Our starting design was a 77-residue minibinder that laid two helices and their connecting loop across a tyrosine-rich face of its target, a DUF1566 domain-containing protein from Alistipes. Every structure and outcome here was a computed prediction, with no experiment behind it.

The target: MKNNIENGIYIPEEQRNLIPVDEWVKREDSTTAQTVVLVTDFGMLEIAKEDLPGGFNFEGAQKAAAEYRKGFRCPTRHEAIEMYDARFRGLDEAFKKIGGEPATTIGWTSEADPDPEYNSNNAFVYSGYSGNVNYYYKYITYAVRPVSAFKK

The starting binder: GQTLTVEEDGDDYVFRLDVTTKAGERRTVRLRVPKGTPLPQAGFLFNEQLQKQIPRKDHAIPEAALRRFRARYAALQ

Co-folded model of the target and the binder:
């Protein structure tokens, strides 16, 4: 909690008390800010301001996301859907205000396909552009947008 | 094996892909991608549309078809 606040995350008091749980909290511009916090029904999601440089296969994506900061990982499918919905409630603008980029690319989730027939070769990706999720081959390279989930 | 052709239809590319199912049936699928779509998104659209036309249980989509699509689409850009 304290570290996320100290990383320049801003939640105005009037917005905190009046904003539905699943709306994200806009962040005031700051030269030290590297992440944005999105408020959801199931807690808070801290999101890196931009994709990691380059592209990653599924296994490389998990490692790269974990190396971004302690406690970070690729988003789950549910988190990716929440991030997409939030784009239209100010999340894109929040990223831009801190020198980052909207999450509009195709990115890896943290979720391998749960079906035993496909688990070894398939995992889920999300489209930040369309909001859709789908399974895909683990060797394909896509973006990584690290996230960290925490409770209020 | 698999044949991939492309035609233009207004602001879209229309790809035709011949695939063989697990049961040995030949299927022709039509895949539509708007012109100007970035390559990563185009690959996502290709896979999404293909899966809607050939259910997962009926056919494992060959890796080569996806690679051929990505190469062909990149060349159109």
């Amino acid at each position: 909690m304290k570290n996320n606040i100290e990383n320049g995350i801003y939640i105005p008091e009037e917005q905190r008390n009046l904003i539905p749980v699943d709306e994200w909290v806009k962040r005031e511009d700051s030269t030290t800010a590297q992440t944005v916090v999105l408020v959801t029904d199931f807690g808070m999601l801290e999101i890196a301001k931009e994709d990691l440089p380059g592209g990653f296969n599924f296994e490389g994506a998990q490692k790269a996301a974990a190396e971004y900061r302690k406690g970070f990982r690729c988003p789950t499918r549910h988190e990716a859907i929440e991030m997409y919905d939030a784009r239209f409630r100010g999340l894109d603008e929040a990223f831009k205000k801190i020198g980052g980029e909207p999450a509009t690319t195709i990115g890896w989730t943290s979720e391998a396909d749960p079906d035993p027939e496909y688990n070894s070769n398939n995992a889920f990706v999300y489209s930040g552009y369309s909001g859709n999720v789908n399974y895909y081959y683990k060797y394909i390279t896509y973006a990584v947008r690290p996230v960290s989930a925490f409770k209020k | 094996g698999q044949t991939l052709t492309v035609e233009e239809d207004g602001d879209d590319y229309v790809f035709r892909l011949d695939v063989t199912t697990k049961a040995g049936e030949r299927r022709t699928v039509r895949l539509r991608v708007p012109k100007g779509t970035p390559l990563p998104q185009a690959g996502f659209l290709f896979n999404e549309q293909l899966q809607k036309q050939i259910p997962r249980k009926d056919h494992a989509i060959p890796e080569a078809a996806l690679r051929r699509f990505r190469a062909r689409y990149a060349a159109l850009q």

Residues I number above 100 are the target's, and the rest are the binder's. On the first helix, F44 lay across a patch including I106 and V125, P40 met Y142, and Q41 met I106. The G43 backbone hydrogen-bonded to Y136, N47 to the Y135 backbone, E48 to N132, and Q51 to N134 and Y135. In the loop, R56 formed a salt bridge with D113. On the second helix, E63 hydrogen-bonded to Y139, and L66 rested against Y136, Y137 and I140.

Each mutant was built from, and compared with, the best design so far, which I'll call the reference.

## G43P and E63Q

With G43P and E63Q, this binder was predicted to grip the target worse. It could not be placed reliably. I suspect the proline, which disrupts helices and here replaced a glycine whose backbone bonded to Y136, but removing the charge beside Y139 may also have mattered.

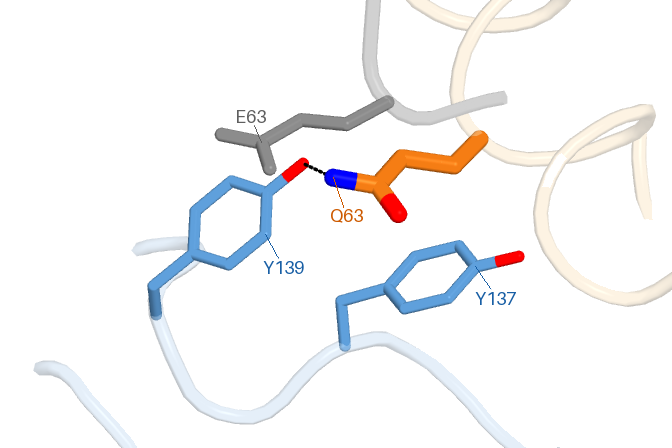
E63Q is shown near Y137 and Y139, with the old side chain gray, the new one orange and target residues blue. These views use one predicted model apiece and draw its polar contacts as dashes; the description keeps to bonds found in a majority of the models.

## P40M and L66V

In the P40M and L66V mutant, the binder's modelled hold was essentially unchanged, so the reference stayed. Methionine met Y142 as proline had, while the shorter valine kept Y136 and lost Y137 and I140. Either both hydrophobic swaps were tolerated or their effects cancelled.

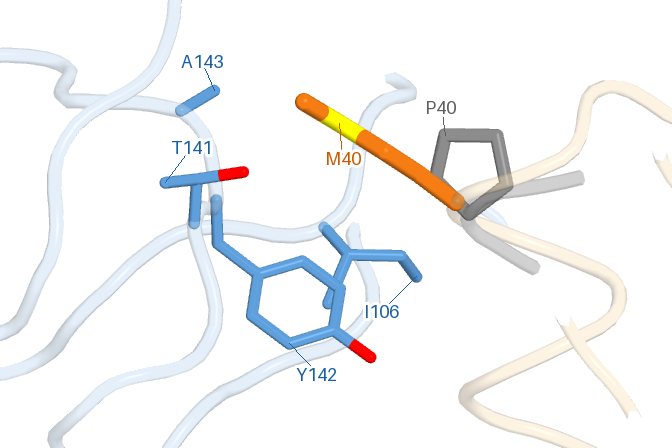
P40M is shown with target I106, T141, Y142 and A143.

## R56Q and R67F

I'd call R56Q with R67F a predicted loser for binding. No dependable pose emerged. R67 had only grazed Y139, so the likelier cost was at position 56, where neutral glutamine could not replace the salt bridge to D113.

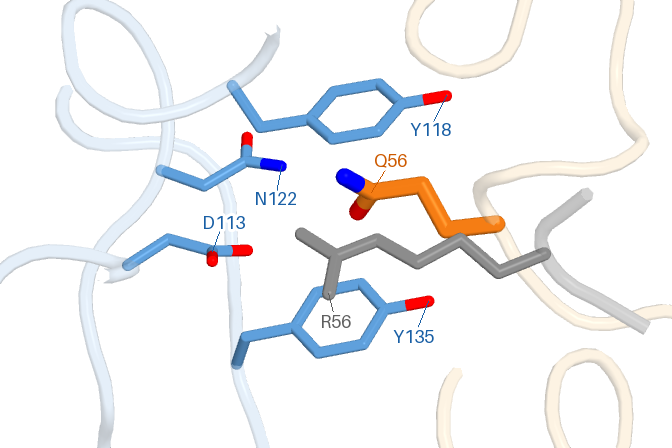
R56Q appears among target D113, Y118, N122 and Y135.

## Q41L

With Q41L, the binder was predicted to grip far better, and this became the reference. On the first helix, glutamine had leaned on I106, whereas leucine settled against Y129. Meanwhile P40 picked up I106, and H59 in the loop gained contact and a hydrogen bond with E117. My reading is that a nonpolar side chain suited the tyrosine ring and helped the binder seat itself.

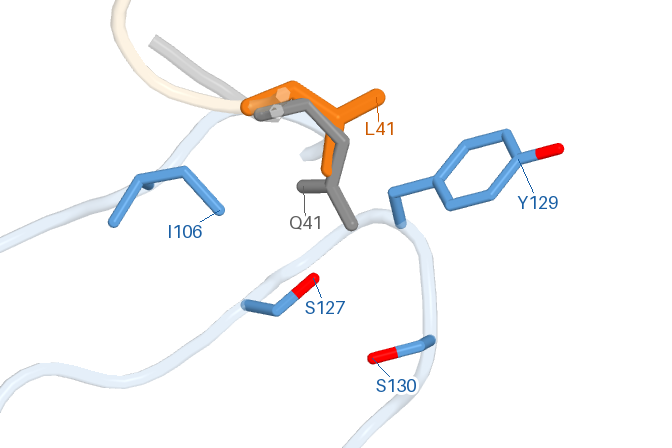
Q41L is shown with target I106, S127, Y129 and S130.

## P62R

In the P62R mutant, the computed hold was weaker. This loop proline had only brushed Y137. Arginine added a hydrogen bond to Y135, but H59 lost E117 and Y118. Proline's rigidity may have been holding the loop in a useful shape.

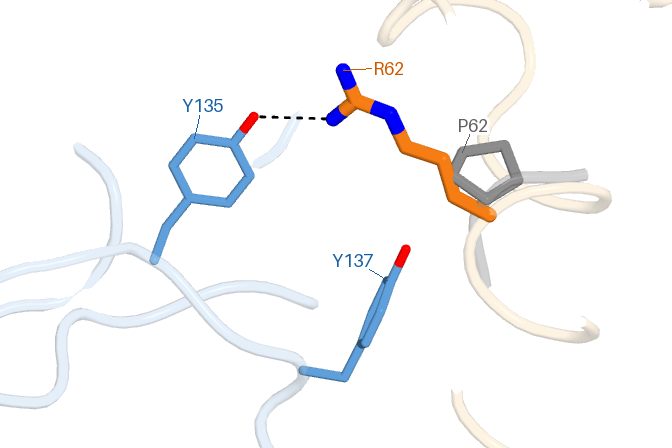
P62R appears beside target Y135 and Y137.

## H59Y

I'd call H59Y a heavy loser for predicted binding. Tyrosine stayed against Y118 but gave up histidine's contact and hydrogen bond with E117. Elsewhere, E63 lost its bond to Y139, and Q51's bond to Y135 moved to that residue's backbone. In this setting, the larger ring seemed to disturb contacts beyond the loop.

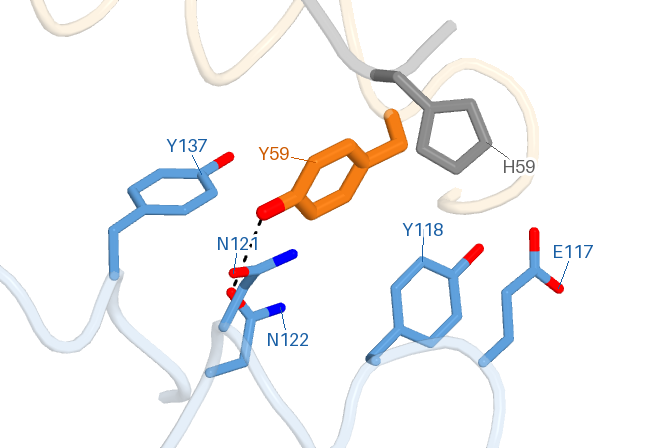
H59Y is shown with target E117, Y118, N121, N122 and Y137.

## E63Y

With E63Y, the modelled grip was far worse. Glutamate on the second helix had lain against Y137 and Y139, bonding to the latter, and the mutant had no trustworthy placement. Perhaps a bulky, uncharged ring fitted poorly beside those tyrosines.

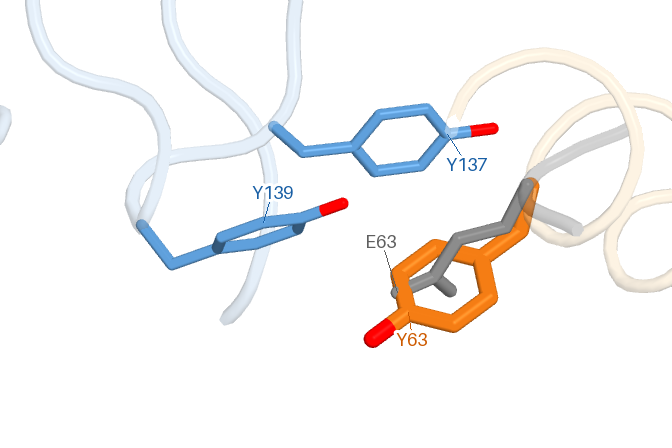
E63Y appears next to target Y137 and Y139.

## L41Q and Q51R

In the L41Q and Q51R mutant, the predicted hold was far weaker. The restored glutamine touched I106 and Y129, and F44 gained Y126, but H59 lost E117 and Y118. Arginine stayed against Y135 without Q51's hydrogen bonds. Undoing the leucine probably explained much of this, suggesting that merely reaching Y129 was not enough.

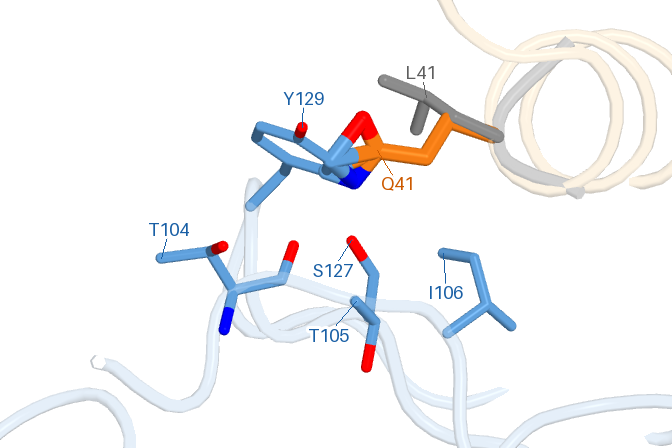
L41Q is shown with target T104, T105, I106, S127 and Y129.

## K57R and H59Y

I'd call K57R with H59Y a big loser in the predictions. K57 had skimmed Y118, and H59 had engaged both E117 and Y118. Neither replacement kept a lasting contact, so this stretch of loop apparently lost its footing and gained nothing in return.

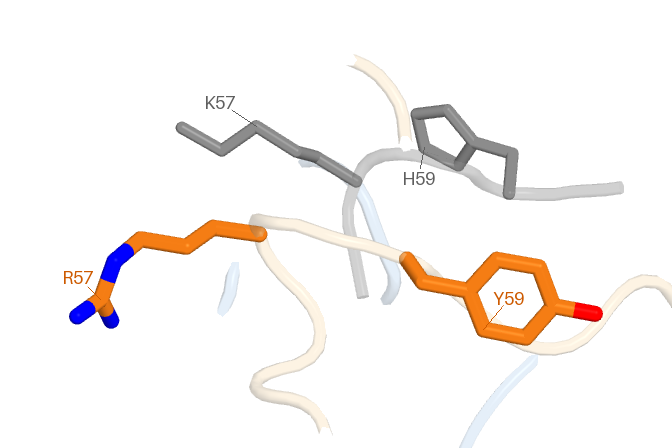
H59Y and K57R are shown with the old binder laid onto the new pose and no target residue close enough to draw.

## E48D and E63R

With E48D and E63R, the binder was expected to grip far worse. Its pose was uncertain, so I can only offer chemistry. Aspartate may have been too short to reach N132, while arginine reversed the charge and added length beside Y137 and Y139.

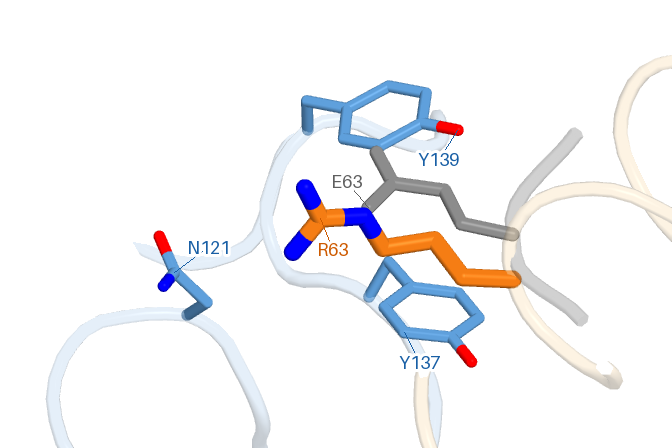
E63R appears with target N121, Y137 and Y139.

## E63F

In the E63F mutant, the modelled hold was far weaker, and no reliable pose was found. Phenylalanine had no polar group to offer Y139. Since tyrosine also fared badly despite its hydroxyl, I'd suspect ring bulk or the missing charge.

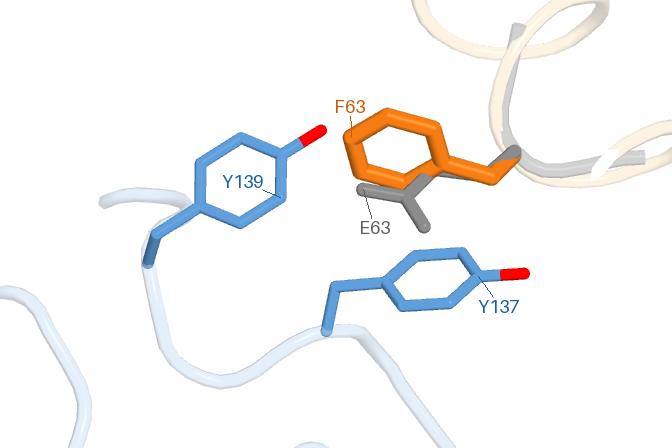
E63F is shown beside target Y137 and Y139.

## R56L

I'd call R56L a major loser for computed binding. Arginine had paired with D113 while lying along Y118 and Y135, and without it the binder could not be placed with confidence. Leucine offered hydrophobic surface, but this loop position seemed to need arginine's charge and reach.

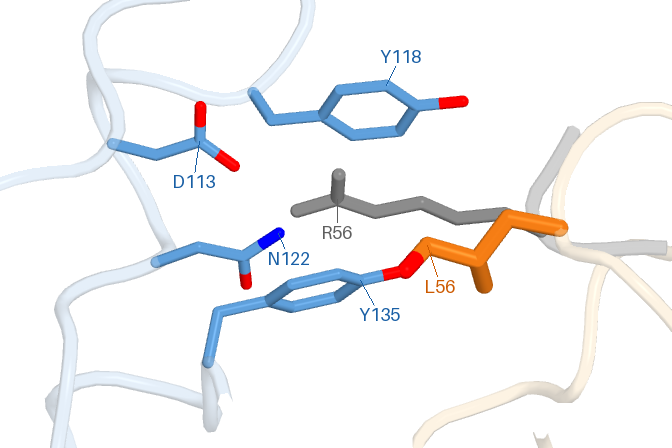
R56L appears among target D113, Y118, N122 and Y135.

## G43L and F44V

With G43L and F44V, the predicted grip was far worse, and the pose was unresolved. Leucine may have crowded the spot where the first helix approached Y136. Valine was probably too small to cover I106, V125, S127, N132 and N134 as phenylalanine had. I can't separate those effects.

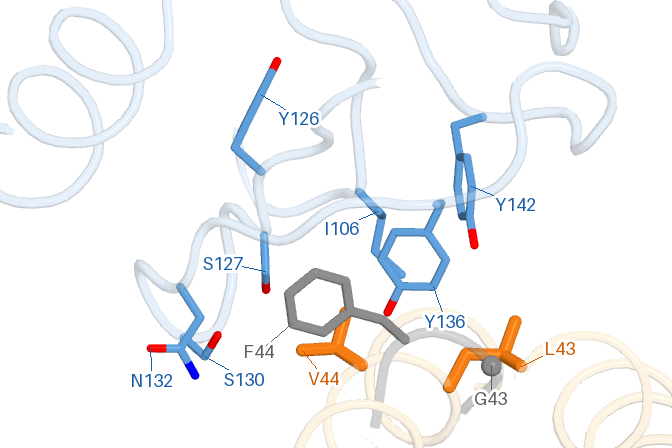
F44V and G43L are shown with target I106, Y126, S127, S130, N132, Y136 and Y142.

## F44S and R70Y

In the F44S and R70Y mutant, the expected hold was far weaker. No convincing placement emerged. Small, polar serine presumably left I106 and V125 uncovered, although replacing R70, which had rested on I140 from the second helix, could have contributed.

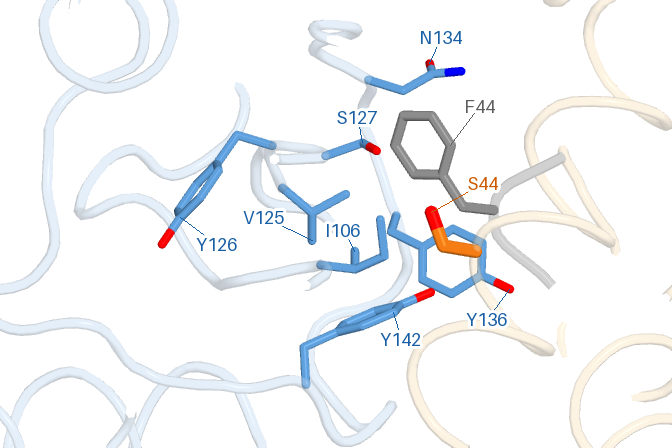
F44S appears with target I106, V125, Y126, S127, N134, Y136 and Y142.

## Q51S and L66Y

I'd call Q51S with L66Y a predicted loser by a wide margin. Serine scarcely reached N134 and Y135, where glutamine had made hydrogen bonds. Tyrosine kept Y136, traded Y137 for I140 and bonded to Y142. Those gains may have been too little to offset the shortened Q51, or the ring may have carried its own cost.

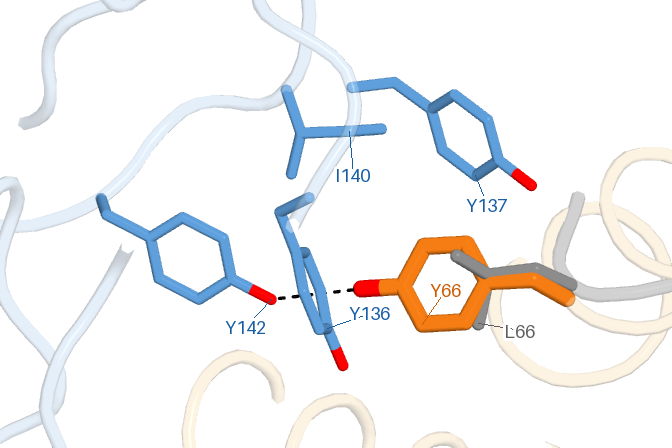
L66Y is shown among target Y136, Y137, I140 and Y142.

## F44N and R56M

With F44N and R56M, the computed grip was far worse, and the binder's position was left in doubt. The changes removed both the ring covering I106 and V125 and the charge facing D113. Either loss could plausibly have been enough.

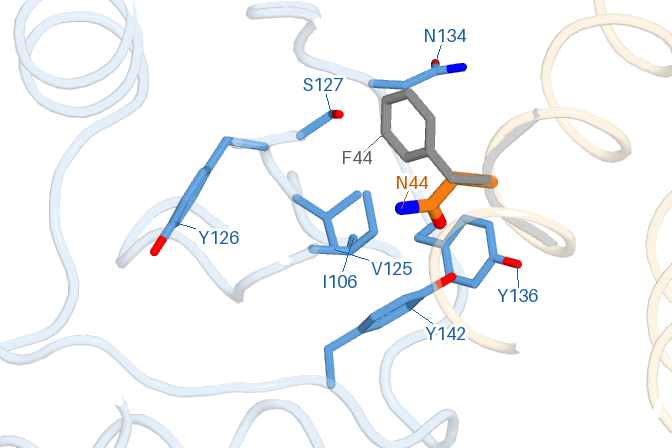
F44N is shown on the earlier design's pose, with target I106, V125, Y126, S127, N134, Y136 and Y142.

## Q53H and H59Y

In the Q53H and H59Y mutant, the predicted hold was stronger, and both changes joined the reference. Tyrosine left E117 and Y118 and only brushed Y137. However, the I61 backbone gained hydrogen bonds to Y137 and Y139, and L66 reached Y139. G43 lost its bond to Y136, while E63 lost Y137 and its bond to Y139.

Remember that H59Y alone had fared badly, so adding Q53H made the difference here. Yet position 53, on the first helix, had no lasting target contact before or after. The pair may have reseated the loop, but the contacts don't explain how.

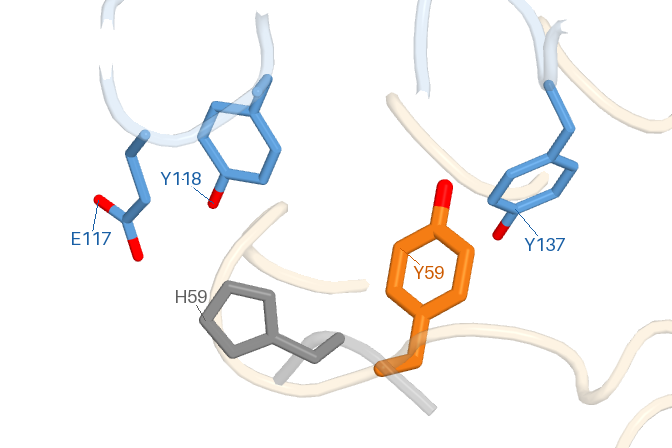
H59Y appears with target E117, Y118 and Y137.

## A60I

I'd call A60I a severe loser for modelled binding. This loop alanine had made only glancing contact with Y137, and the mutant gave no dependable pose. A branched side chain might have disturbed the backbone bonds of neighbouring I61.

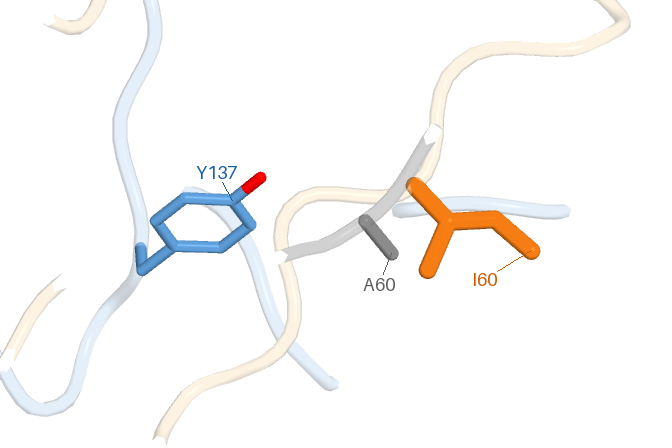
A60I is shown near target Y137, with the mutant laid onto the earlier design's pose.

## L66D and R67M

With L66D and R67M, the binder was predicted to grip far worse. Aspartate bonded to Y136 and kept Y137 but lost Y139 and I140, while methionine grazed Y139 as arginine had. G43, Q51 and R56 gained hydrogen bonds, yet I61 lost its backbone bonds and P40 lost I106. A charge in leucine's largely hydrophobic seat was the likelier culprit.

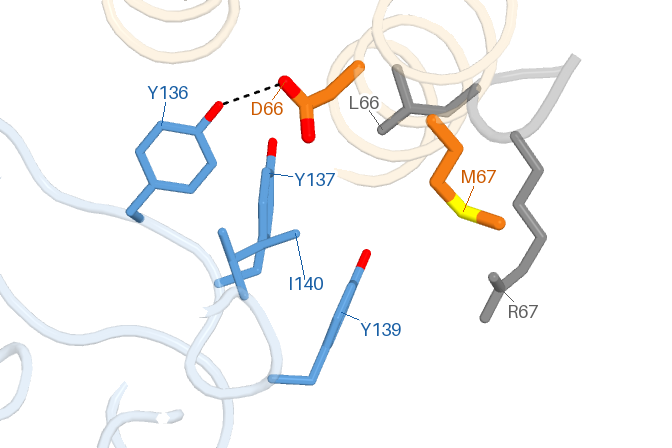
L66D and R67M appear with target Y136, Y137, Y139 and I140, with the old binder laid onto the new pose.

## What the predictions favored

The best design carried Q41L, Q53H and H59Y. It had a confidently modelled interface and was predicted to bind far better than the start.

Its sequence: GQTLTVEEDGDDYVFRLDVTTKAGERRTVRLRVPKGTPLPLAGFLFNEQLQKHIPRKDYAIPEAALRRFRARYAALQ

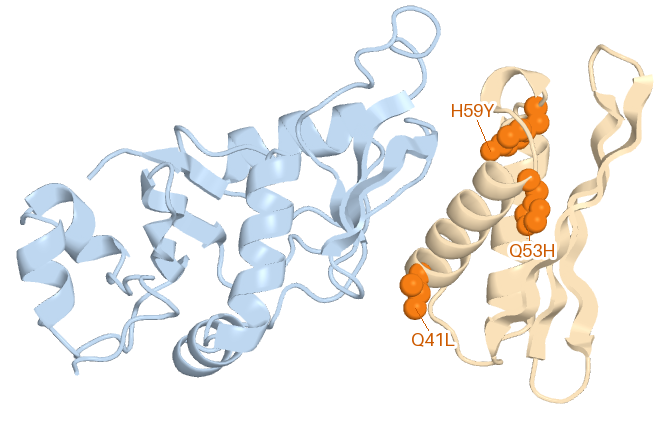
The whole final complex is shown with the target pale blue, the binder pale orange and the side chains that differ from the start as orange spheres.

So what did this target want? On the binder's first helix, the predictions favored leucine at 41 against Y129 and a broad hydrophobic ring at 44 over I106 and V125. Alongside them, the best design kept P40 against I106 and Y142, and polar N47, E48 and Q51 bonding to the strand that holds N132, N134 and Y135. In the loop, the predictions favored arginine at 56 for D113, a small residue at 60 and proline at 62, with the I61 backbone meeting Y137 and Y139. On the second helix, they favored glutamate at 63 and an aliphatic side chain at 66.

They argued against aromatics at 63, losing the charge at 56, and tyrosine at 59 without histidine at 53. With less certainty, because those changes came in pairs, they also argued against proline or bulk at 43, shrinking 44, 48 or 51, and placing a charge at 66.